# Fitting a helical minibinder to a DUF1499 domain-containing protein

How does a helix settle onto a sheet where greasy and charged side chains lie side by side? Burying hydrocarbon is generally favorable, but a polar group that gives up its water needs a partner in return. Our target, a DUF1499 domain-containing protein, poses this problem with strands that mix valine and isoleucine with acidic and basic residues.

Target sequence: MGFRETMNRIFSTRTETGEEHPVKELQTRYYKTTKDKAMRTIEQVLTQQGLTIKRSEDDRGEIVAQTKSGKKLLLVASIITVKPYRTAVDFSCATETVLPSDFGYSRKFILALYQKLDQELTYVGSALGQELL

Starting binder sequence: NEIKKLLYESYEIQANRIEAGFQKLLDAAEESGSPKAEEIKIYIIIGKIAAIKDLATNYEEIVWLLDQ

Predicted structure:
Amino acid sequence: MGFRETMNRIFSTRTETGEEHPVKELQTRYYKTTKDKAMRTIEQVLTQQGLTIKRSEDDRGEIVAQTKSGKKLLLVASIITVKPYRTAVDFSCATETVLPSDFGYSRKFILALYQKLDQELTYVGSALGQELL
Amino acid sequence: NEIKKLLYESYEIQANRIEAGFQKLLDAAEESGSPKAEEIKIYIIIGKIAAIKDLATNYEEIVWLLDQ
């Protein structure tokens, strides 16, 4: 598999969240919590989902996790507090597959993570930049 | 292995530049005296979130590719 084909496969099997994501359920979610508590909770949720934490950078609010075995998956979490007790959580999830699409697997994985976070943390909204003013 | 070390060193340099640049914007908004300073600072923080997330994702995907 050539470099160009490998890069195309990775980008076509990746799902990201974001403030301006066109799909509402993949917009950045905000929680009434501290960065430290959010990071610890995300690490627990990722481990419960079968991932191994590869790297955790508290200063930058970054957590990187991946599968040990089975379906290969890379998860990057970004955790940034925009003001006291308002912490944004974003995810990027990439899967390894020989197909041109993962048929929504990475998206479903992210949504399951958010669903567990909503149960463990106090969800306050999605894409809330204006409301936080 | 050595490529990964260089990638993480490059990531740290770029992340520090992004954080410093956004901090200058935050400081400018605070010093402006604008009645909209807090609103402007939130937009600046949101922009920082997007930039840091994109940077981290790109570097980690390259590292992940190297591991395969």

The 68-residue binder lays its second helix across the sheet, while its first helix meets target Arg55 and Arg60. All structures and outcomes here are computed predictions, untested by experiment. Each design mutates the best binder so far, which we call the template.

## The middle of the binding face

Problem: What is the expected affinity change with Gln14 to Ile plus Ala56 to Arg?

Solution: None to speak of, so the template stays. Binder position 14 has no steady target partner either way. Arg56 keeps alanine's contact with target Glu62 and adds a salt bridge to it, but also approaches target Arg55. Attraction and repulsion may cancel.

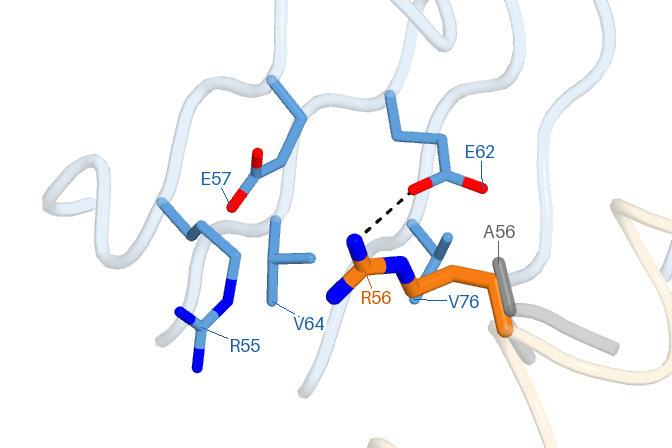
Ala56 to Arg, with the old side chain gray, the new one orange, and target residues including Arg55 and Glu62 blue. Here and below, any dashes link polar atoms that lie close in one sampled model; the description keeps to bonds found in a majority of the models.

Problem: Can you tell me whether Ile42 to Val with Ile49 to Leu improves or worsens binding?

Solution: It greatly improves predicted binding, and this design becomes the template. Val42 only grazes target Leu133, where isoleucine rested, while Leu49 keeps target Ile80 and also reaches Ser78. Binder Ile45 and Lys48 gain contact with target Ile80, and binder Ile52 with target Glu62. The helix may seat more snugly, though neither mutation can be credited alone.

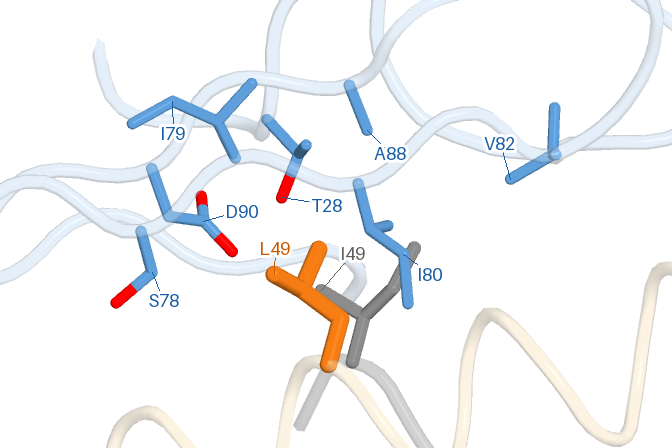
Ile49 to Leu, near target Ser78, Ile80 and Asp90.

Problem: Is binding worse or better with Ala15 to Gln?

Solution: Worse, by prediction. Both first-helix side chains lie against target Arg60, but binder Asn16 loses its hydrogen bond to that arginine, and binder Tyr8 and Ile52 also lose contacts. Others form elsewhere, yet the larger glutamine may disturb the fit.

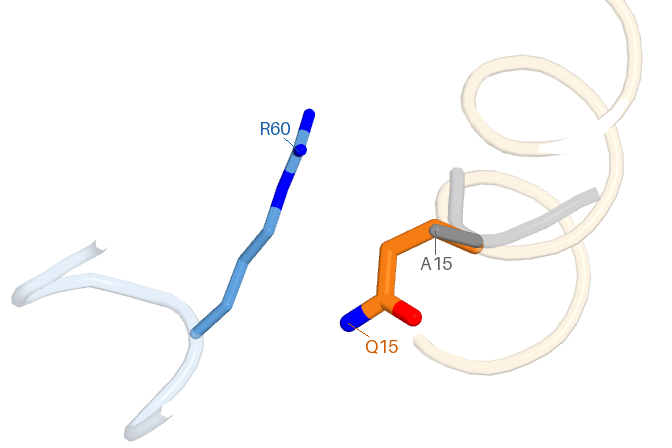
Ala15 to Gln, beside target Arg60.

## Along the second helix

Problem: What affinity change should we expect from Ile46 to Lys?

Solution: A predicted decrease. Isoleucine rests against target Glu19; lysine does too, adding a salt bridge and touching target Tyr30. An ion pair may not repay the cost of partly removing water from its charges.

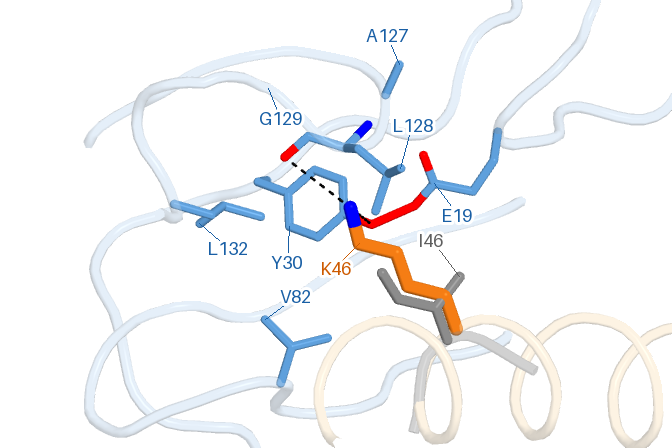
Ile46 to Lys, near target Glu19 and Tyr30.

Problem: Does Leu65 to Met improve or worsen binding?

Solution: Neither; the prediction looks neutral, and we keep leucine. Near the binder's tail, Leu65 touches target Thr6 and Ile10, whereas methionine finds no lasting partner. Those contacts may contribute little.

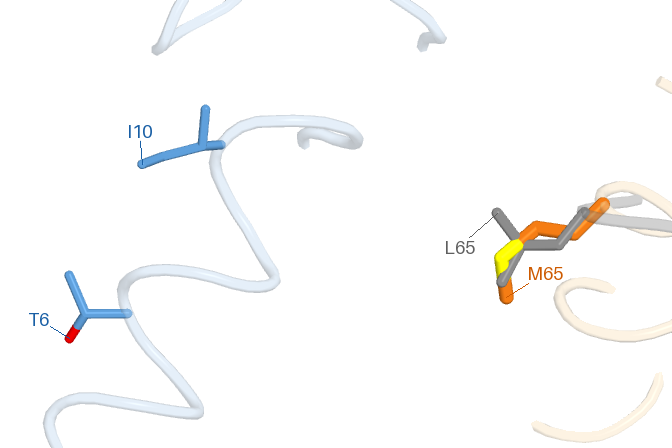
Leu65 to Met, near target Thr6 and Ile10.

Problem: Is binding worse or better with Val63 to Trp?

Solution: Far worse, as modelled. Valine only brushes target Lys54, and the tryptophan design cannot be placed reliably on the target. The bulky ring may not fit, but we have no contacts to confirm that.

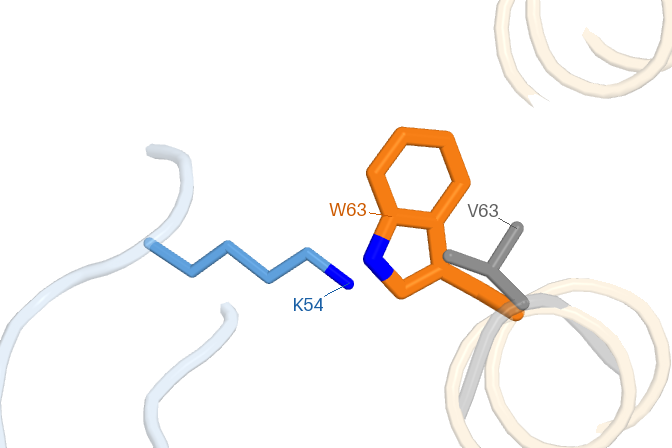
Val63 to Trp, overlaid on the template's pose beside target Lys54.

Problem: What is the expected affinity change for Ile46 to His?

Solution: A large decrease. Histidine keeps the contact with target Glu19, reaches Tyr30 and Leu128, and hydrogen-bonds to Tyr30. Like lysine, it adds contacts and fares worse, which suggests that this position prefers an aliphatic side chain.

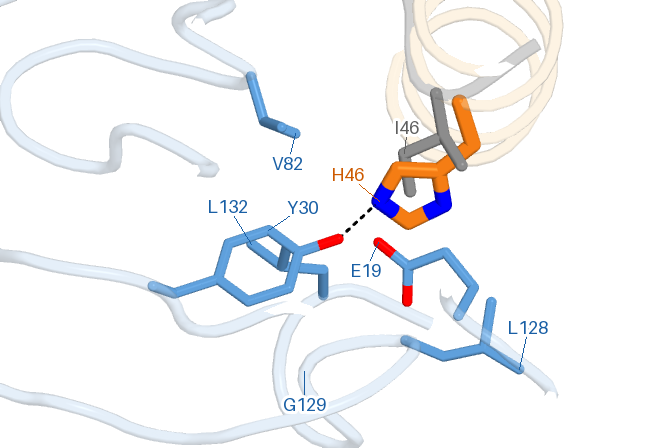
Ile46 to His, near target Glu19, Tyr30 and Leu128.

Problem: Can you tell whether Leu55 to Asn improves or worsens binding?

Solution: It sharply worsens predicted binding. Leu55 has no steady target contact, yet the mutant has no dependable binding position, so contacts do not explain the loss. Asparagine is polar and a poor helix former, and may unsettle the binder's own fold.

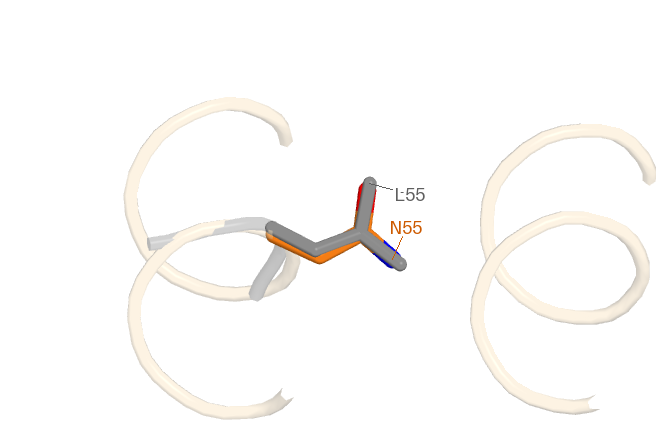
Leu55 to Asn, overlaid on the template's pose, with no target residue close enough to draw.

Problem: Is binding worse or better with Lys53 to Leu?

Solution: The prediction is far worse. Lysine lies across target Ser78 and Asp90 and forms a salt bridge with Glu16. With leucine, the binder's placement becomes uncertain, plausibly because this acidic patch loses its positive partner.

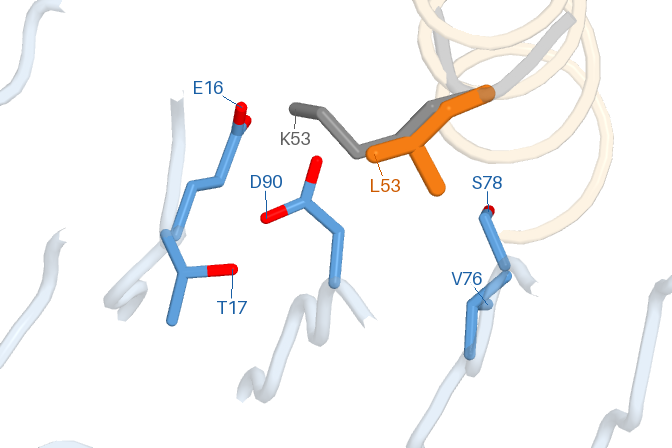
Lys53 to Leu, overlaid on the template's pose near target Glu16, Ser78 and Asp90.

Problem: How should affinity change with Glu39 to Thr?

Solution: It is predicted to fall steeply. Glutamate has no steady partner in this template, while threonine touches target Leu133. Elsewhere, binder Tyr8, Lys48 and Glu60 lose their respective contacts with target Arg55, Ile80 and Lys54. Threonine, branched close to the backbone, may distort the early part of this helix.

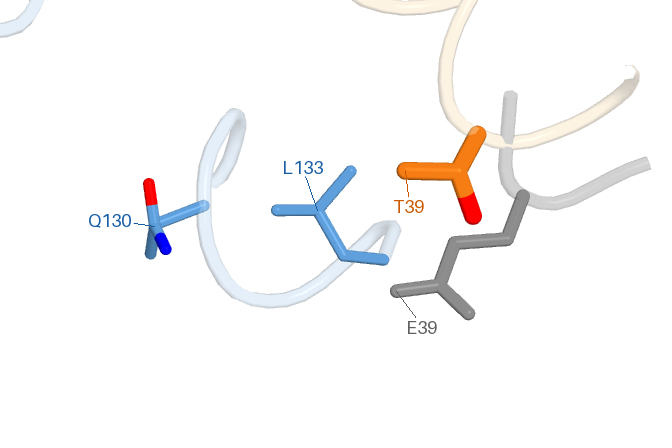
Glu39 to Thr, near target Gln130 and Leu133.

## Around target Arg60, Glu62 and Ile80

Problem: Does Ile52 to Leu improve or worsen binding?

Solution: It improves computed binding, and Leu52 joins the template. Isoleucine presses against target Glu62, while leucine only skims Glu62 and Arg60. Binder Tyr8 lets go of target Arg55, but binder Tyr11 gains a hydrogen bond to target Arg60, and binder Glu39 and Val42 settle against target Leu133 and Val82. The benefit may lie in how the whole binder sits.

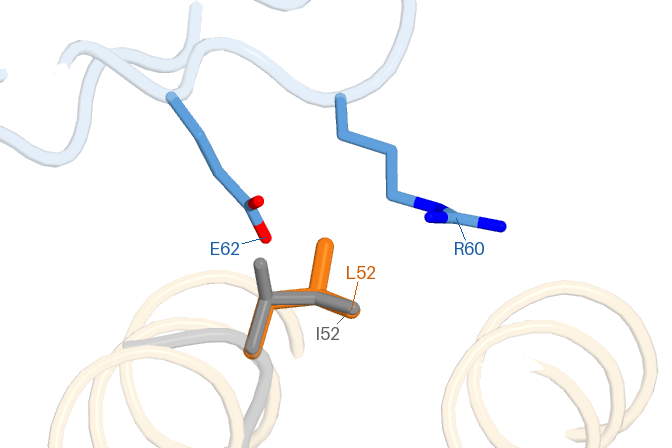
Ile52 to Leu, near target Arg60 and Glu62.

Problem: Is binding worse or better with Ile45 to Arg plus Lys48 to Leu?

Solution: Far worse, by prediction. In the template, both residues touch target Ile80, and Ile45 also covers target Val82. The double mutant yields no trustworthy complex. A charge on this greasy patch is a plausible cause, but this design cannot separate the mutations.

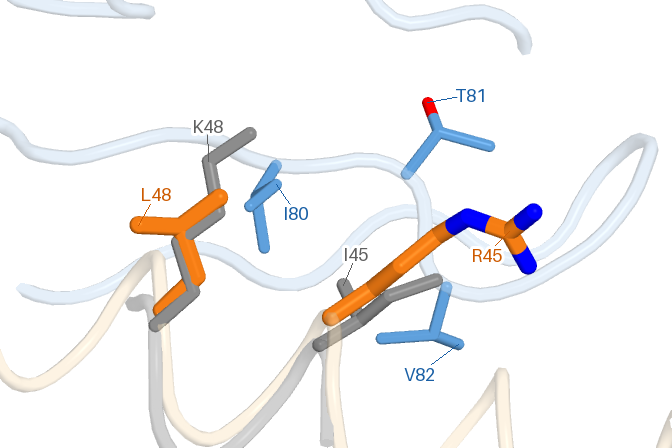
Ile45 to Arg and Lys48 to Leu, overlaid on the template's pose near target Ile80, Thr81 and Val82.

Problem: What is the expected affinity change for Tyr11 to Phe?

Solution: An increase, and Phe11 enters the template. On the first helix, tyrosine hydrogen-bonds to target Arg55, Arg60 and Glu62. Phenylalanine gives up those bonds and rests against the arginines. Aromatic rings pair well with arginine, and the hydroxyl may cost more to take out of water than its bonds return.

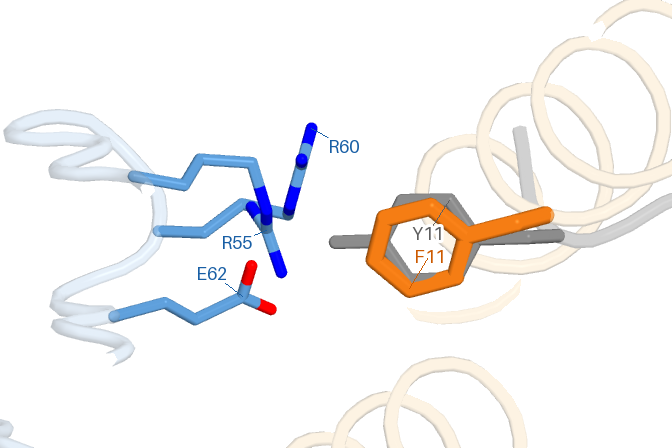
Tyr11 to Phe, near target Arg55, Arg60 and Glu62.

## The binder's tail and the face over the sheet

Problem: Can you tell me whether Leu65 to Lys improves or worsens binding?

Solution: It greatly worsens modelled binding. Leu65 has no lasting target contact in the present template, and the lysine design has no reliable placement, so contacts leave this unexplained. Since methionine is tolerated in an earlier template, nonpolar character may be what matters.

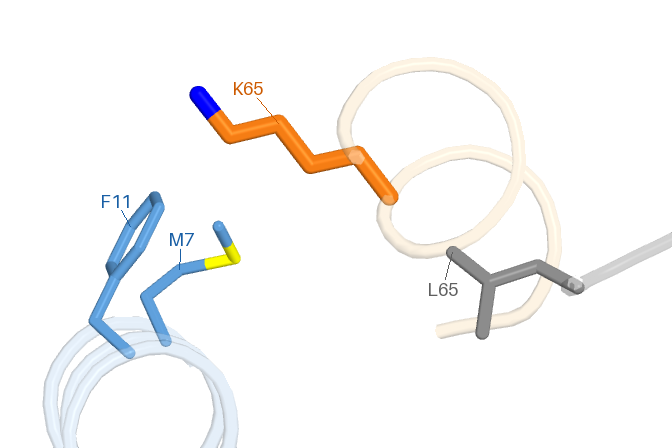
Leu65 to Lys, overlaid on the template's pose near target Met7 and Phe11.

Problem: Is binding worse or better with Ile45 to Arg alone?

Solution: It is predicted to be far worse. Isoleucine's contacts with target Ile80 and Val82 disappear. Arginine instead pairs with target Glu96, close to the like charge of target Lys72, suggesting that the binder has moved. This mutation is damaging even with binder Lys48 intact.

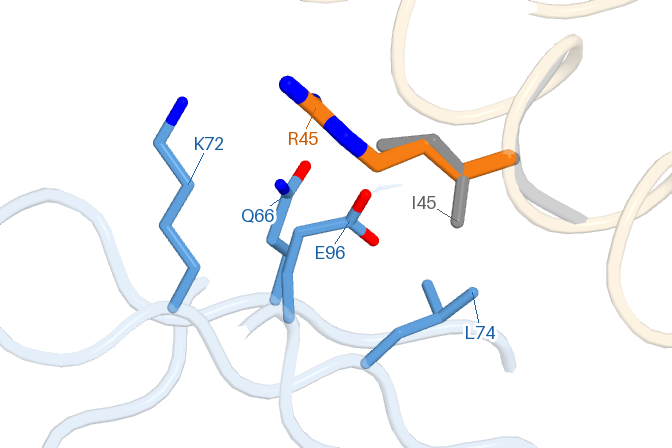
Ile45 to Arg, with the template overlaid on the new pose near target Lys72 and Glu96.

Problem: What affinity change do you expect from Leu49 to Arg with Gln68 to Met?

Solution: A computed decrease, so the template stays. Arg49 keeps target Ile80 and hydrogen-bonds to the backbone of target Arg60, but loses Ser78. At the binder's tip, Met68 leans on target Glu96, which glutamine only grazes. Binder Phe11, Lys48 and Ala56 also lose contacts. Arginine may disturb the seating, though neither mutation is tested alone.

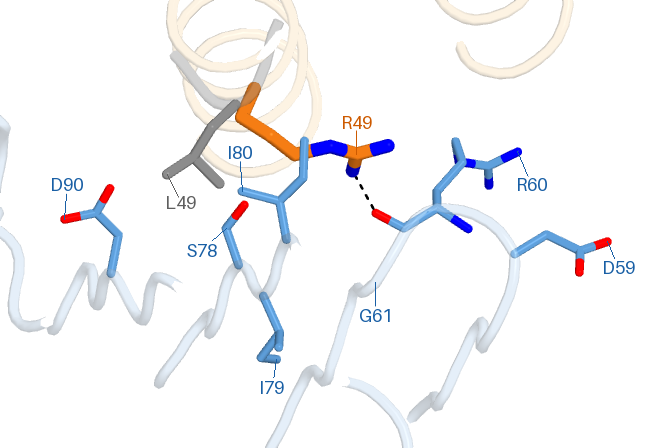
Leu49 to Arg, near target Arg60, Ser78 and Ile80.

## The whole interface

The best design carries Tyr11 to Phe, Ile42 to Val, Ile49 to Leu and Ile52 to Leu. It is predicted to bind far better than the start, with a confidently modelled interface.

Final binder sequence: NEIKKLLYESFEIQANRIEAGFQKLLDAAEESGSPKAEEIKVYIIIGKLAALKDLATNYEEIVWLLDQ

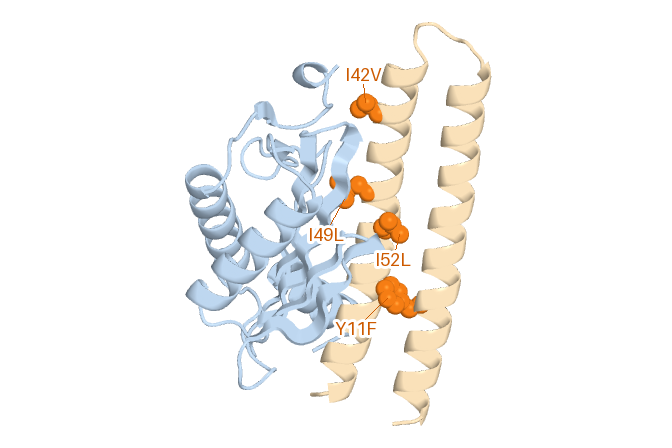
The final complex, with the target pale blue, the binder pale orange, and side chains that differ from the start as orange spheres.

What, then, does this target want? The predictions favor an aliphatic stripe on the binder's second helix: Val42, Ile45 and Leu49 over target Leu133, Val82, Ile80 and Ser78, with binder Ile46 and Leu52 alongside. On the first helix, they favor Phe11 against target Arg55 and Arg60, and a small alanine at position 15.

They also favor a positive Lys53 facing target Glu16. Other modelled contacts are never tested by mutation: binder Glu12 pairs with target Arg60, binder Glu60 with target Lys54 and Arg55, and binder Glu61 with target Arg14, while binder Trp64 lies on the patch around target Leu74 and Ala94.

The predictions argue against charged or polar replacements at binder positions 45, 46, 55 and 65, and possibly 49, and against threonine at 39, leucine at 53 and tryptophan at 63. They favor preserving the fit of the whole binder over adding a salt bridge or hydrogen bond at any single position.